The target is a DUF5133 domain-containing protein from Streptomyces. Its binding site is a mostly helical surface, with a nonpolar centre bordered by charged side chains and loops.

Target sequence: MLMPDTSVITRLIARYRAQEHYVLAAPHDDSARRRFEDTAYTLCVLMCERTARDALLAAETYVGRRIRSAAPAVGEGAASGGR

We begin with a 94-residue minibinder that meets this site with its second and fourth helices.

Starting binder: SKKEKVAKKGLNAGIKTYNEAKNLPEEEFQKHMAGLMLKILEEMIENGITKKEAKEIADFLEKEMLELAKESKEQREILKANFEALRLLIKDIN

The two are predicted to dock like this:
């Protein structure tokens, strides 16, 4: 298996986003906030970025390059992320 | 054993990566160390290394690589940060 980086990075992105949503909804949960900060730190170190935002962008770009060949129907995101 | 195999591969990769990056600017050195952490994690996962074994391997590799960087406080701090990131990744293996 020569593509473990994509698998790890994909799980880290998903974890970051889930933890971000939870912390925003439960701001007094110190354990959750600490876990979210750990995830953000890990992304920043691995993607060589100073902020979690830039690290997340870099991680998504990396994974997106590896997945682009699976160009799904444009409507696949019916429950898109609510931007 | 699988633990010893991964530790040896990780050390060999660590020495090679350090030698390739030791004279590069700090930002580039950091990129090489980050890549090394992902490579080590890949070897652990591929070989079915347990979380306990992975922590032991990380401790061993960090000690060895800090010795390689003994003359540079900046490189040692970068290595410590990268091995901390590796340990956080290890917590999520299972």
């Amino acid at each position: 298996m020569l593509m473990p980086d994509t698998s790890v990075i994909t799980r880290l992105i998903a974890r970051y986003r889930a933890q971000e949503h939870y912390v925003l909804a439960a701001p007094h949960d110190d354990s959750a906030r600490r876990r979210f900060e750990d995830t953000a730190y890990t992304l920043c170190v691995l993607m060589c970025e100073r902020t979690a935002r830039d690290a997340l962008l870099a991680a998504e770009t990396y994974v997106g390059r590896r997945i682009r060949s699976a160009a799904p129907a444009v409507g696949e995101g019916a429950a898109s992320g609510g931007r | 054993s699988k633990k010893e195999k991964v530790a040896k591969k990780g050390l060999n990769a660590g020495i090679k990566t350090y030698n390739e990056a030791k004279n590069l600017p700090e930002e580039e050195f950091q990129k090489h160390m980050a890549g090394l952490m992902l490579k080590i994690l890949e070897e652990m996962i591929e070989n079915g290394i347990t979380k306990k074994e992975a922590k032991e391997i990380a401790d061993f590799l960090e000690k060895e690589m800090l010795e390689l960087a003994k003359e540079s406080k900046e490189q040692r701090e970068i290595l410590k940060a990268n091995f901390e990131a590796l340990r956080l990744l290890i917590k999520d293996i299972n």

Nothing here comes from an experiment: all structures and effects on binding are computed predictions. Each round makes swaps in the baseline, the best binder so far, and only improvements carry forward.

## Round 1: Positions 81 and 89

Problem: Imagine swapping A to F at position 81 and L to H at position 89, both on helix 4. A81 grazes target Y41 and V45, while L89 rests on target L12, T42 and L46. How would predicted affinity compare?

Solution: It is predicted to be far lower, with no reliable binding pose. Polar histidine may suit that largely nonpolar patch poorly, or phenylalanine may crowd the interface.

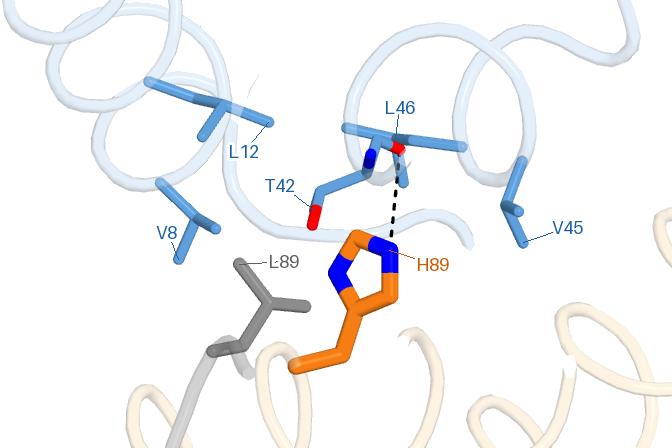
L to H at position 89, with the old side chain gray, the new one orange, and target V8, L12, T42, V45 and L46 blue. Here and below, any dashes link polar atoms that lie close in one sampled model; the text follows the consensus of the predictions, so the two can differ.

## Round 2: Positions 34 and 84

Problem: Binder A34, on helix 2, touches target L46, and E84, on helix 4, lies against target Y41. Could A to L at position 34 with E to H at position 84 cost some predicted grip?

Solution: Yes, the modelled grip loosens greatly, and the binder's placement becomes uncertain. Leucine may need more room than alanine's spot offers, though either swap could be responsible.

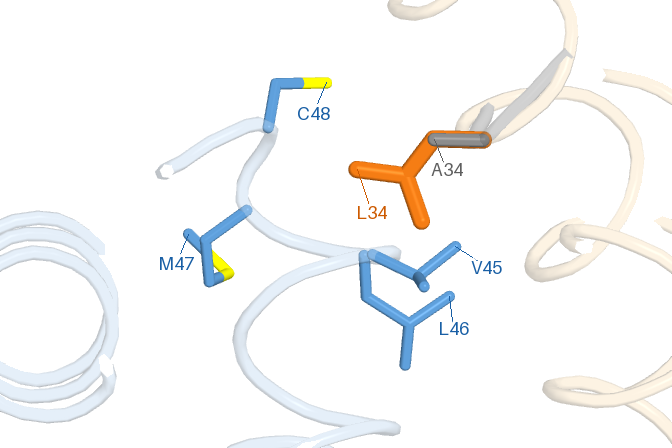
A to L at position 34, overlaid on the earlier pose near target V45, L46 and C48.

## Round 3: Position 84

Problem: Suppose we swap only E to Y at position 84, against target Y41. Is that a predicted upgrade?

Solution: No, the prediction is more of a wash. Tyrosine keeps that contact and hydrogen-bonds to target D38. However, binder E42 parts from target P4, and binder L89 from target L12 and L46, so gains and losses may cancel.

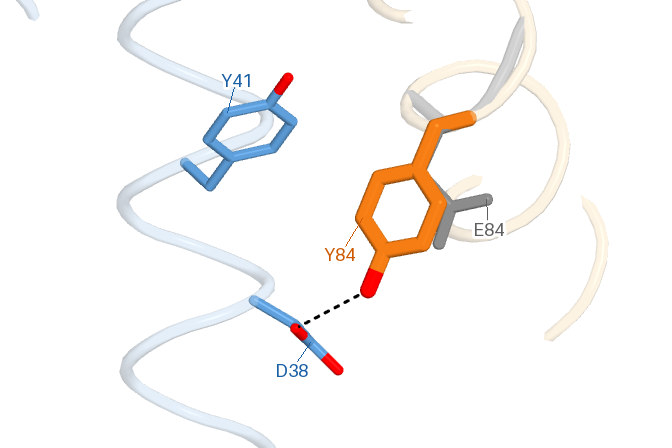
E to Y at position 84 near target D38 and Y41, with the old binder overlaid on the new pose.

## Round 4: Position 34

Problem: Take A to F at position 34, where alanine meets target L46. Is this variant predicted to bind worse than the baseline?

Solution: Yes, it is predicted to be far worse, and no convincing pose emerges. This lone swap suggests that the space beside target L46 fits a methyl group but not a ring.

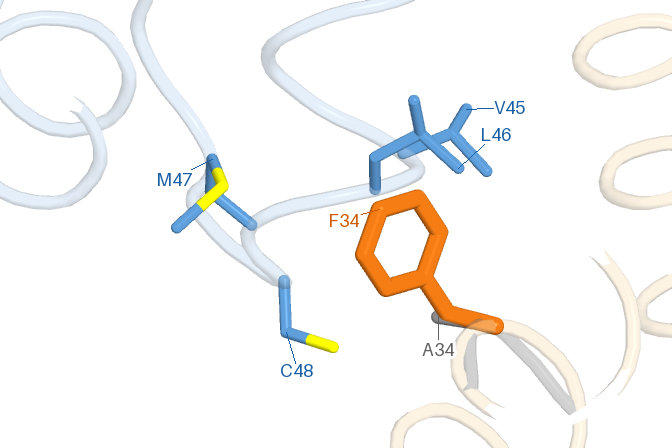
A to F at position 34, overlaid on the earlier pose near target V45, L46 and C48.

## Round 5: Positions 31 and 45

Problem: On helix 2, binder K31 leans on target C48, and I45 brushes target V8 and R11. Might K to G at position 31 with I to V at position 45 be expected to weaken binding?

Solution: Yes, poorer binding is expected, and the pose is doubtful. Both swaps trim contact surface, and glycine may also destabilize the helix.

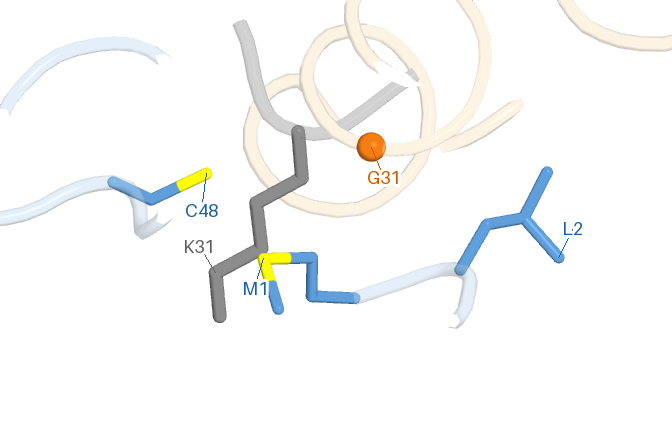
K to G at position 31, near target M1, L2 and C48.

## Round 6: Position 84

Problem: Imagine a binder differing only by E to K at position 84, where glutamate contacts target Y41. How would its predicted affinity compare?

Solution: It is predicted to be far higher, and this becomes the baseline. Lysine touches the same tyrosine, so contacts alone do not explain the gain. A positive charge plausibly suits the neighbourhood of target D38 better than a negative or neutral side chain.

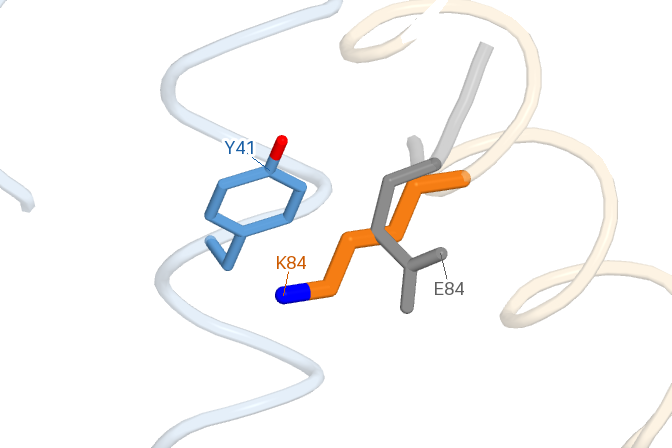
E to K at position 84, beside target Y41.

## Round 7: Position 84

Problem: Binder K84 now lies along target Y41. Could K to G at position 84 loosen the modelled grip?

Solution: Yes, the predicted grip loosens sharply. Glycine makes no lasting contact with the target, so lost packing, lost charge and a more flexible helix may all contribute.

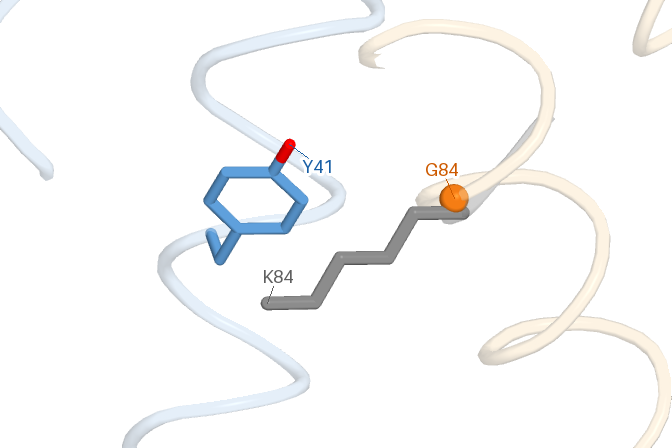
K to G at position 84, beside target Y41.

## Round 8: Positions 82 and 85

Problem: On helix 4, binder N82 touches target V45, and A85 sits against target T42 and V45. Would N to D at position 82 with A to S at position 85 upgrade predicted binding?

Solution: No, it is a predicted downgrade. Serine keeps alanine's contacts, but aspartate only skims target V45. Added charge and polarity are probably unwelcome beside that valine.

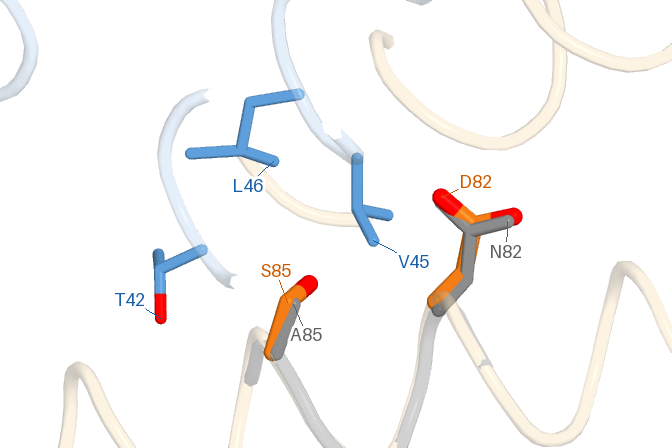
N to D at position 82 and A to S at position 85, near target T42, V45 and L46.

## Round 9: Positions 27 and 88

Problem: Binder E27, on helix 2, has no regular target partner, while L88, on helix 4, meets target D38 and Y41. Is E to K at position 27 with L to G at position 88 worse for predicted binding?

Solution: Yes, predicted binding is worse. K27 finds no steady partner here and G88 only grazes target T42, although binder A85 gains target L46. Losing leucine's packing is a likely cause, but the swaps are not separated.

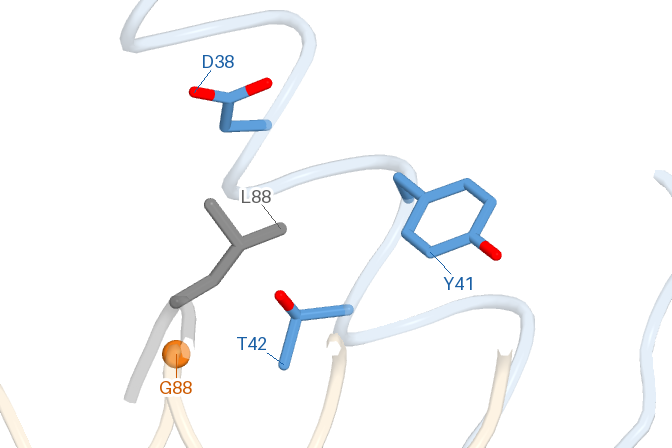
L to G at position 88, near target D38, Y41 and T42.

## Round 10: Position 31

Problem: Might K to L at position 31, where lysine rests on target C48, be expected to bind more poorly?

Solution: Yes, weaker binding is expected. Leucine still touches that cysteine, so the contacts offer no clear reason. Lysine's charge or reach may matter.

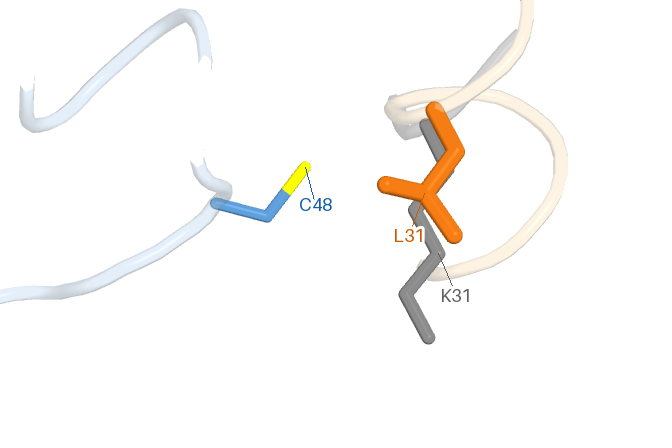
K to L at position 31, beside target C48.

## Round 11: Position 88

Problem: Imagine L to F at position 88, replacing the leucine against target D38 and Y41. How would predicted affinity compare?

Solution: Predicted affinity is lower. Phenylalanine meets target D38, T39 and T42, leaving target Y41, and the binder shifts. The ring seems to fit only by disturbing the pose.

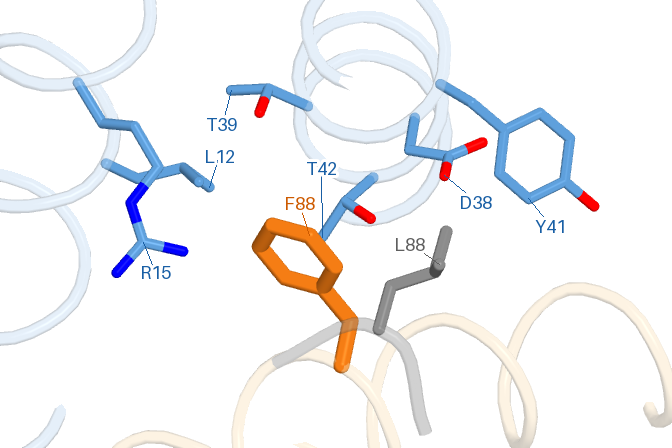
L to F at position 88, near target D38, T39, Y41 and T42.

## Round 12: Positions 81 and 85

Problem: In this baseline, binder A81's backbone hydrogen-bonds to target Y41, and A85 nestles against target T42 and V45. Could A to Y at position 81 with A to Y at position 85 cost predicted grip?

Solution: Yes, the modelled grip is far weaker, with no dependable pose. One or both rings probably keep helix 4 from approaching closely.

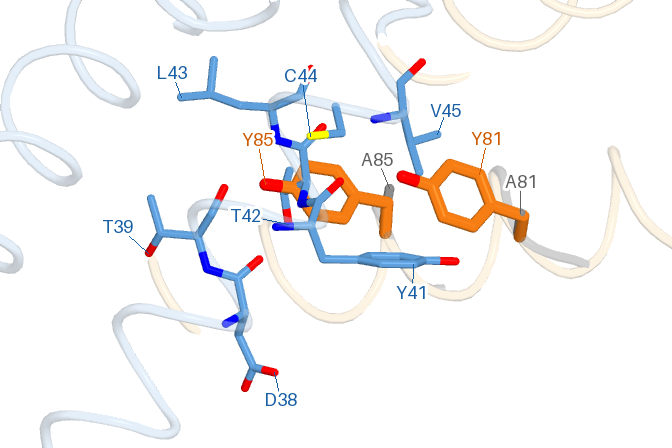
A to Y at positions 81 and 85, overlaid on the earlier pose near target Y41, T42 and V45.

## Round 13: Positions 37 and 84

Problem: Suppose we swap M to F at position 37, which brushes target L46 from helix 2, and K to R at position 84, which contacts target Y41. Is that a predicted upgrade?

Solution: No, it is a large predicted downgrade. Arginine retains the tyrosine contact, while F37 makes no consistent target contact. Such small contact changes leave the drop unexplained, and neither swap can be blamed alone.

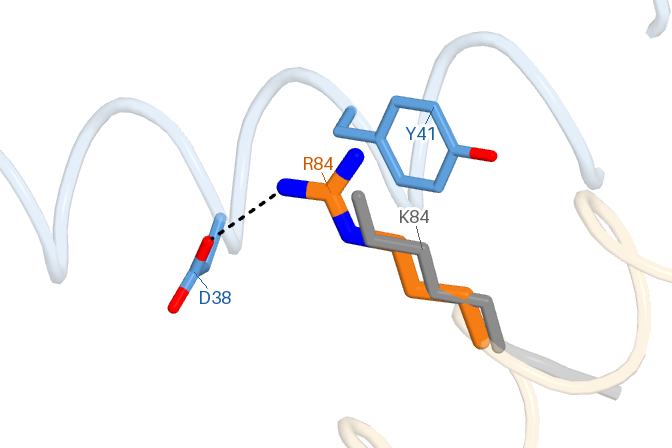
K to R at position 84, near target D38 and Y41.

## Round 14: Positions 41 and 42

Problem: On helix 2, binder L41 touches target V8, and E42 sits near the similarly charged target D5. Is L to Y at position 41 with E to S at position 42 worse for predicted binding?

Solution: No, it is predicted to be better, and both swaps join the baseline. Binder Y41 keeps target V8 and hydrogen-bonds to target R11, while S42 has no steady partner. Binder D92 gains a salt bridge to target R11 but loses packing against target R15. New polar contacts, relief of repulsion, or both could explain the gain.

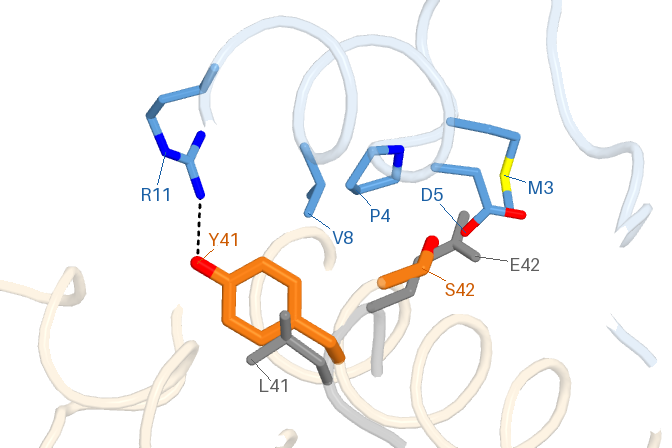
L to Y at position 41 and E to S at position 42, near target D5, V8 and R11.

## Round 15: Position 32

Problem: Binder H32, on helix 2, makes no persistent target contact. Might H to K at position 32 be expected to hurt binding?

Solution: No, binding is expected to be similar, so histidine stays. Lysine finds no regular partner either. Binder Q30 loses a hydrogen bond to the backbone of target V45, apparently at little cost.

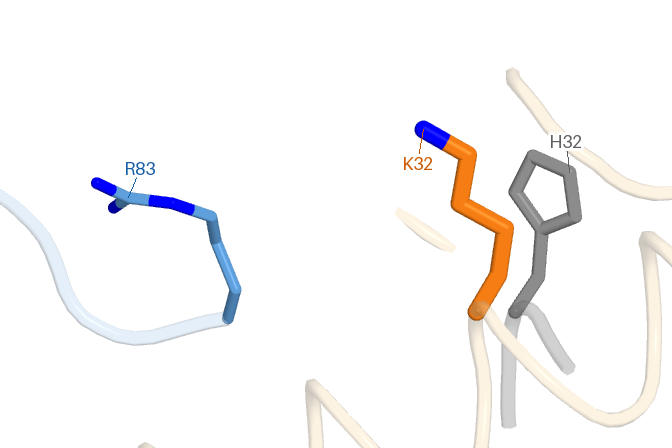
H to K at position 32, shown with target R83.

## Round 16: Position 30

Problem: On helix 2, binder Q30 makes that hydrogen bond to target V45 and touches target C48. Imagine Q to Y at position 30. How would predicted affinity compare?

Solution: It is predicted to fall. Tyrosine contacts both residues but lacks the hydrogen bond. Since that bond seems dispensable in round 15, the ring's bulk may be the greater difficulty.

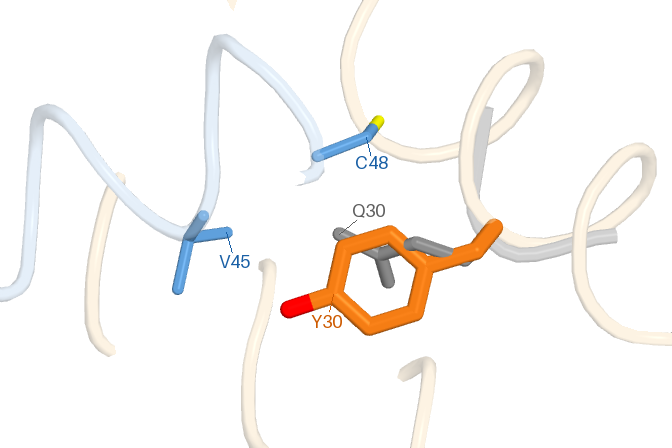
Q to Y at position 30, near target V45 and C48.

## Round 17: Positions 27 and 39

Problem: Neither E27 nor K39, on the binder's helix 2, steadily touches the target. Could E to K at position 27 with K to Q at position 39 cost predicted grip?

Solution: No, the modelled grip tightens, and both swaps enter the baseline. Unlike in round 9, K27 rests on target C48 and hydrogen-bonds to its backbone. Q39 remains unengaged, and binder Q30 loses its bond to target V45. The new hold on the loop may help, though neither swap is tested alone.

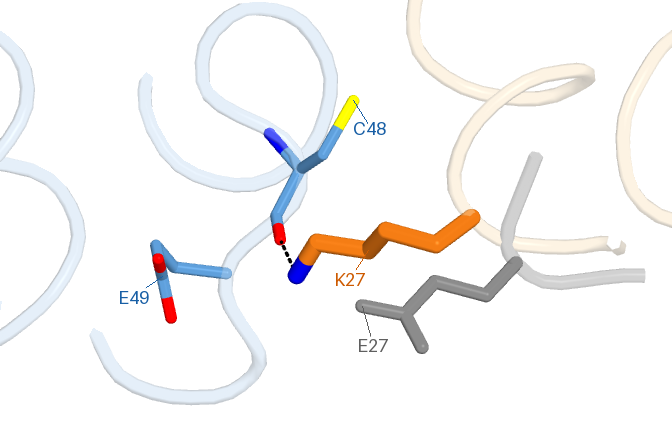
E to K at position 27, near target C48 and E49.

## Round 18: Positions 31 and 88

Problem: Suppose we swap K to N at position 31, against target C48, and L to K at position 88, against target D38. Is that a predicted upgrade?

Solution: No, it is a steep predicted downgrade. Yet N31 keeps its contact, and K88 touches target D38 and Y41 and forms a salt bridge with the aspartate. The contacts do not account for this. Perhaps stripping water from the charges costs too much, or K31 is missed.

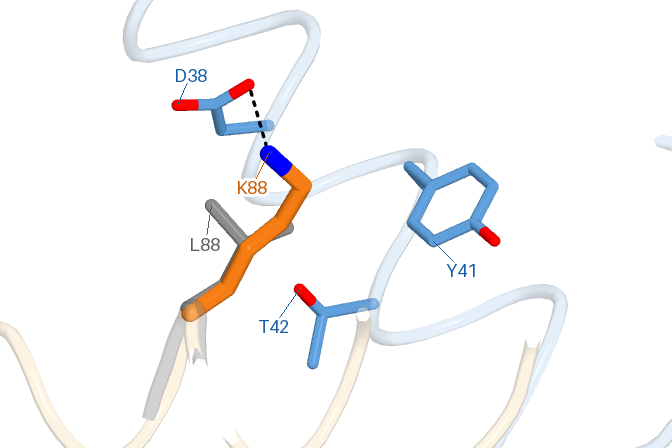
L to K at position 88, near target D38, Y41 and T42.

## Round 19: Position 34

Problem: Is A to K at position 34, where alanine meets target L46, worse for predicted binding?

Solution: Yes, it is predicted to be much worse, and the binder cannot be placed reliably. As with leucine and phenylalanine, crowding is the likely trouble, perhaps compounded by burying a charge.

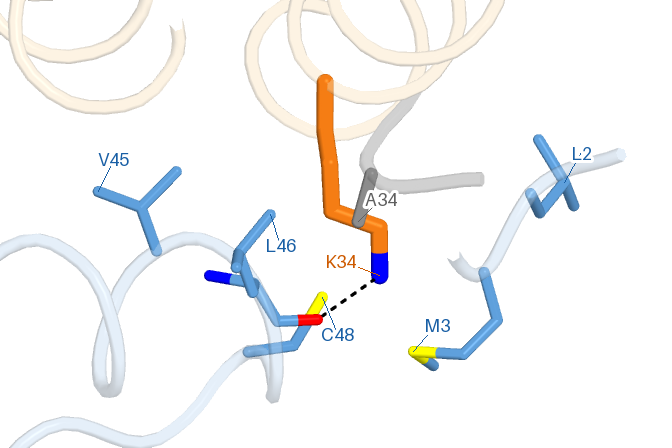
A to K at position 34, near target V45, L46 and C48.

## What this target wants

The best design comes from round 17 and is predicted to bind far better than the start, with a confidently modelled interface. It carries E to K at positions 27 and 84, K to Q at position 39, L to Y at position 41, and E to S at position 42.

Final binder: SKKEKVAKKGLNAGIKTYNEAKNLPEKEFQKHMAGLMLQIYSEMIENGITKKEAKEIADFLEKEMLELAKESKEQREILKANFKALRLLIKDIN

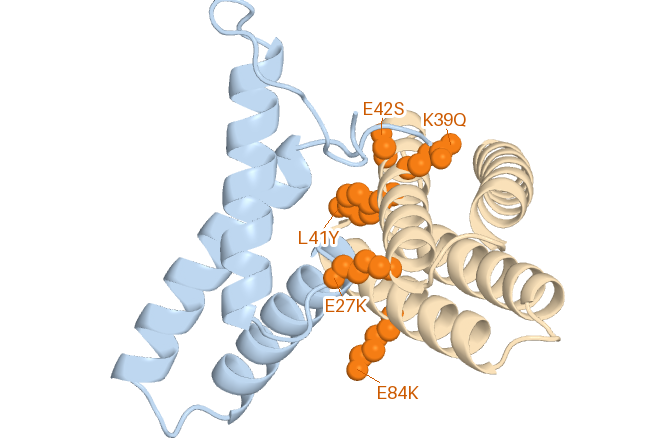
The final complex, with the target pale blue, the binder pale orange, and side chains that differ from the start as orange spheres.

At the centre, the predictions favor a close, nonpolar fit. Small binder A34 sits on target L46, and A85 on target T42 and V45. Around them, binder L38 covers target P4, V8 and L46, while L89 covers target V8, L12 and T42. Every variant that replaces binder L88 ranks lower, as do those replacing A81 or N82, though those two change only alongside other swaps.

At the rim, the predictions favor longer polar side chains. The clearest case is binder K84 against target Y41. Binder K27, Q30 and K31 gather at target C48, and binder K91 and D92 form salt bridges with target D38 and R15, respectively. Binder Y41 and S42 are favored as a pair, although the final model keeps only the tyrosine's contact with target V8, without its hydrogen bond.

The predictions argue against bulk at the close-fitting alanines, glycine at contact positions, added polarity in the centre, and rings at binder positions 30 and 88. They also show that a new hydrogen bond or salt bridge does not guarantee better modelled binding.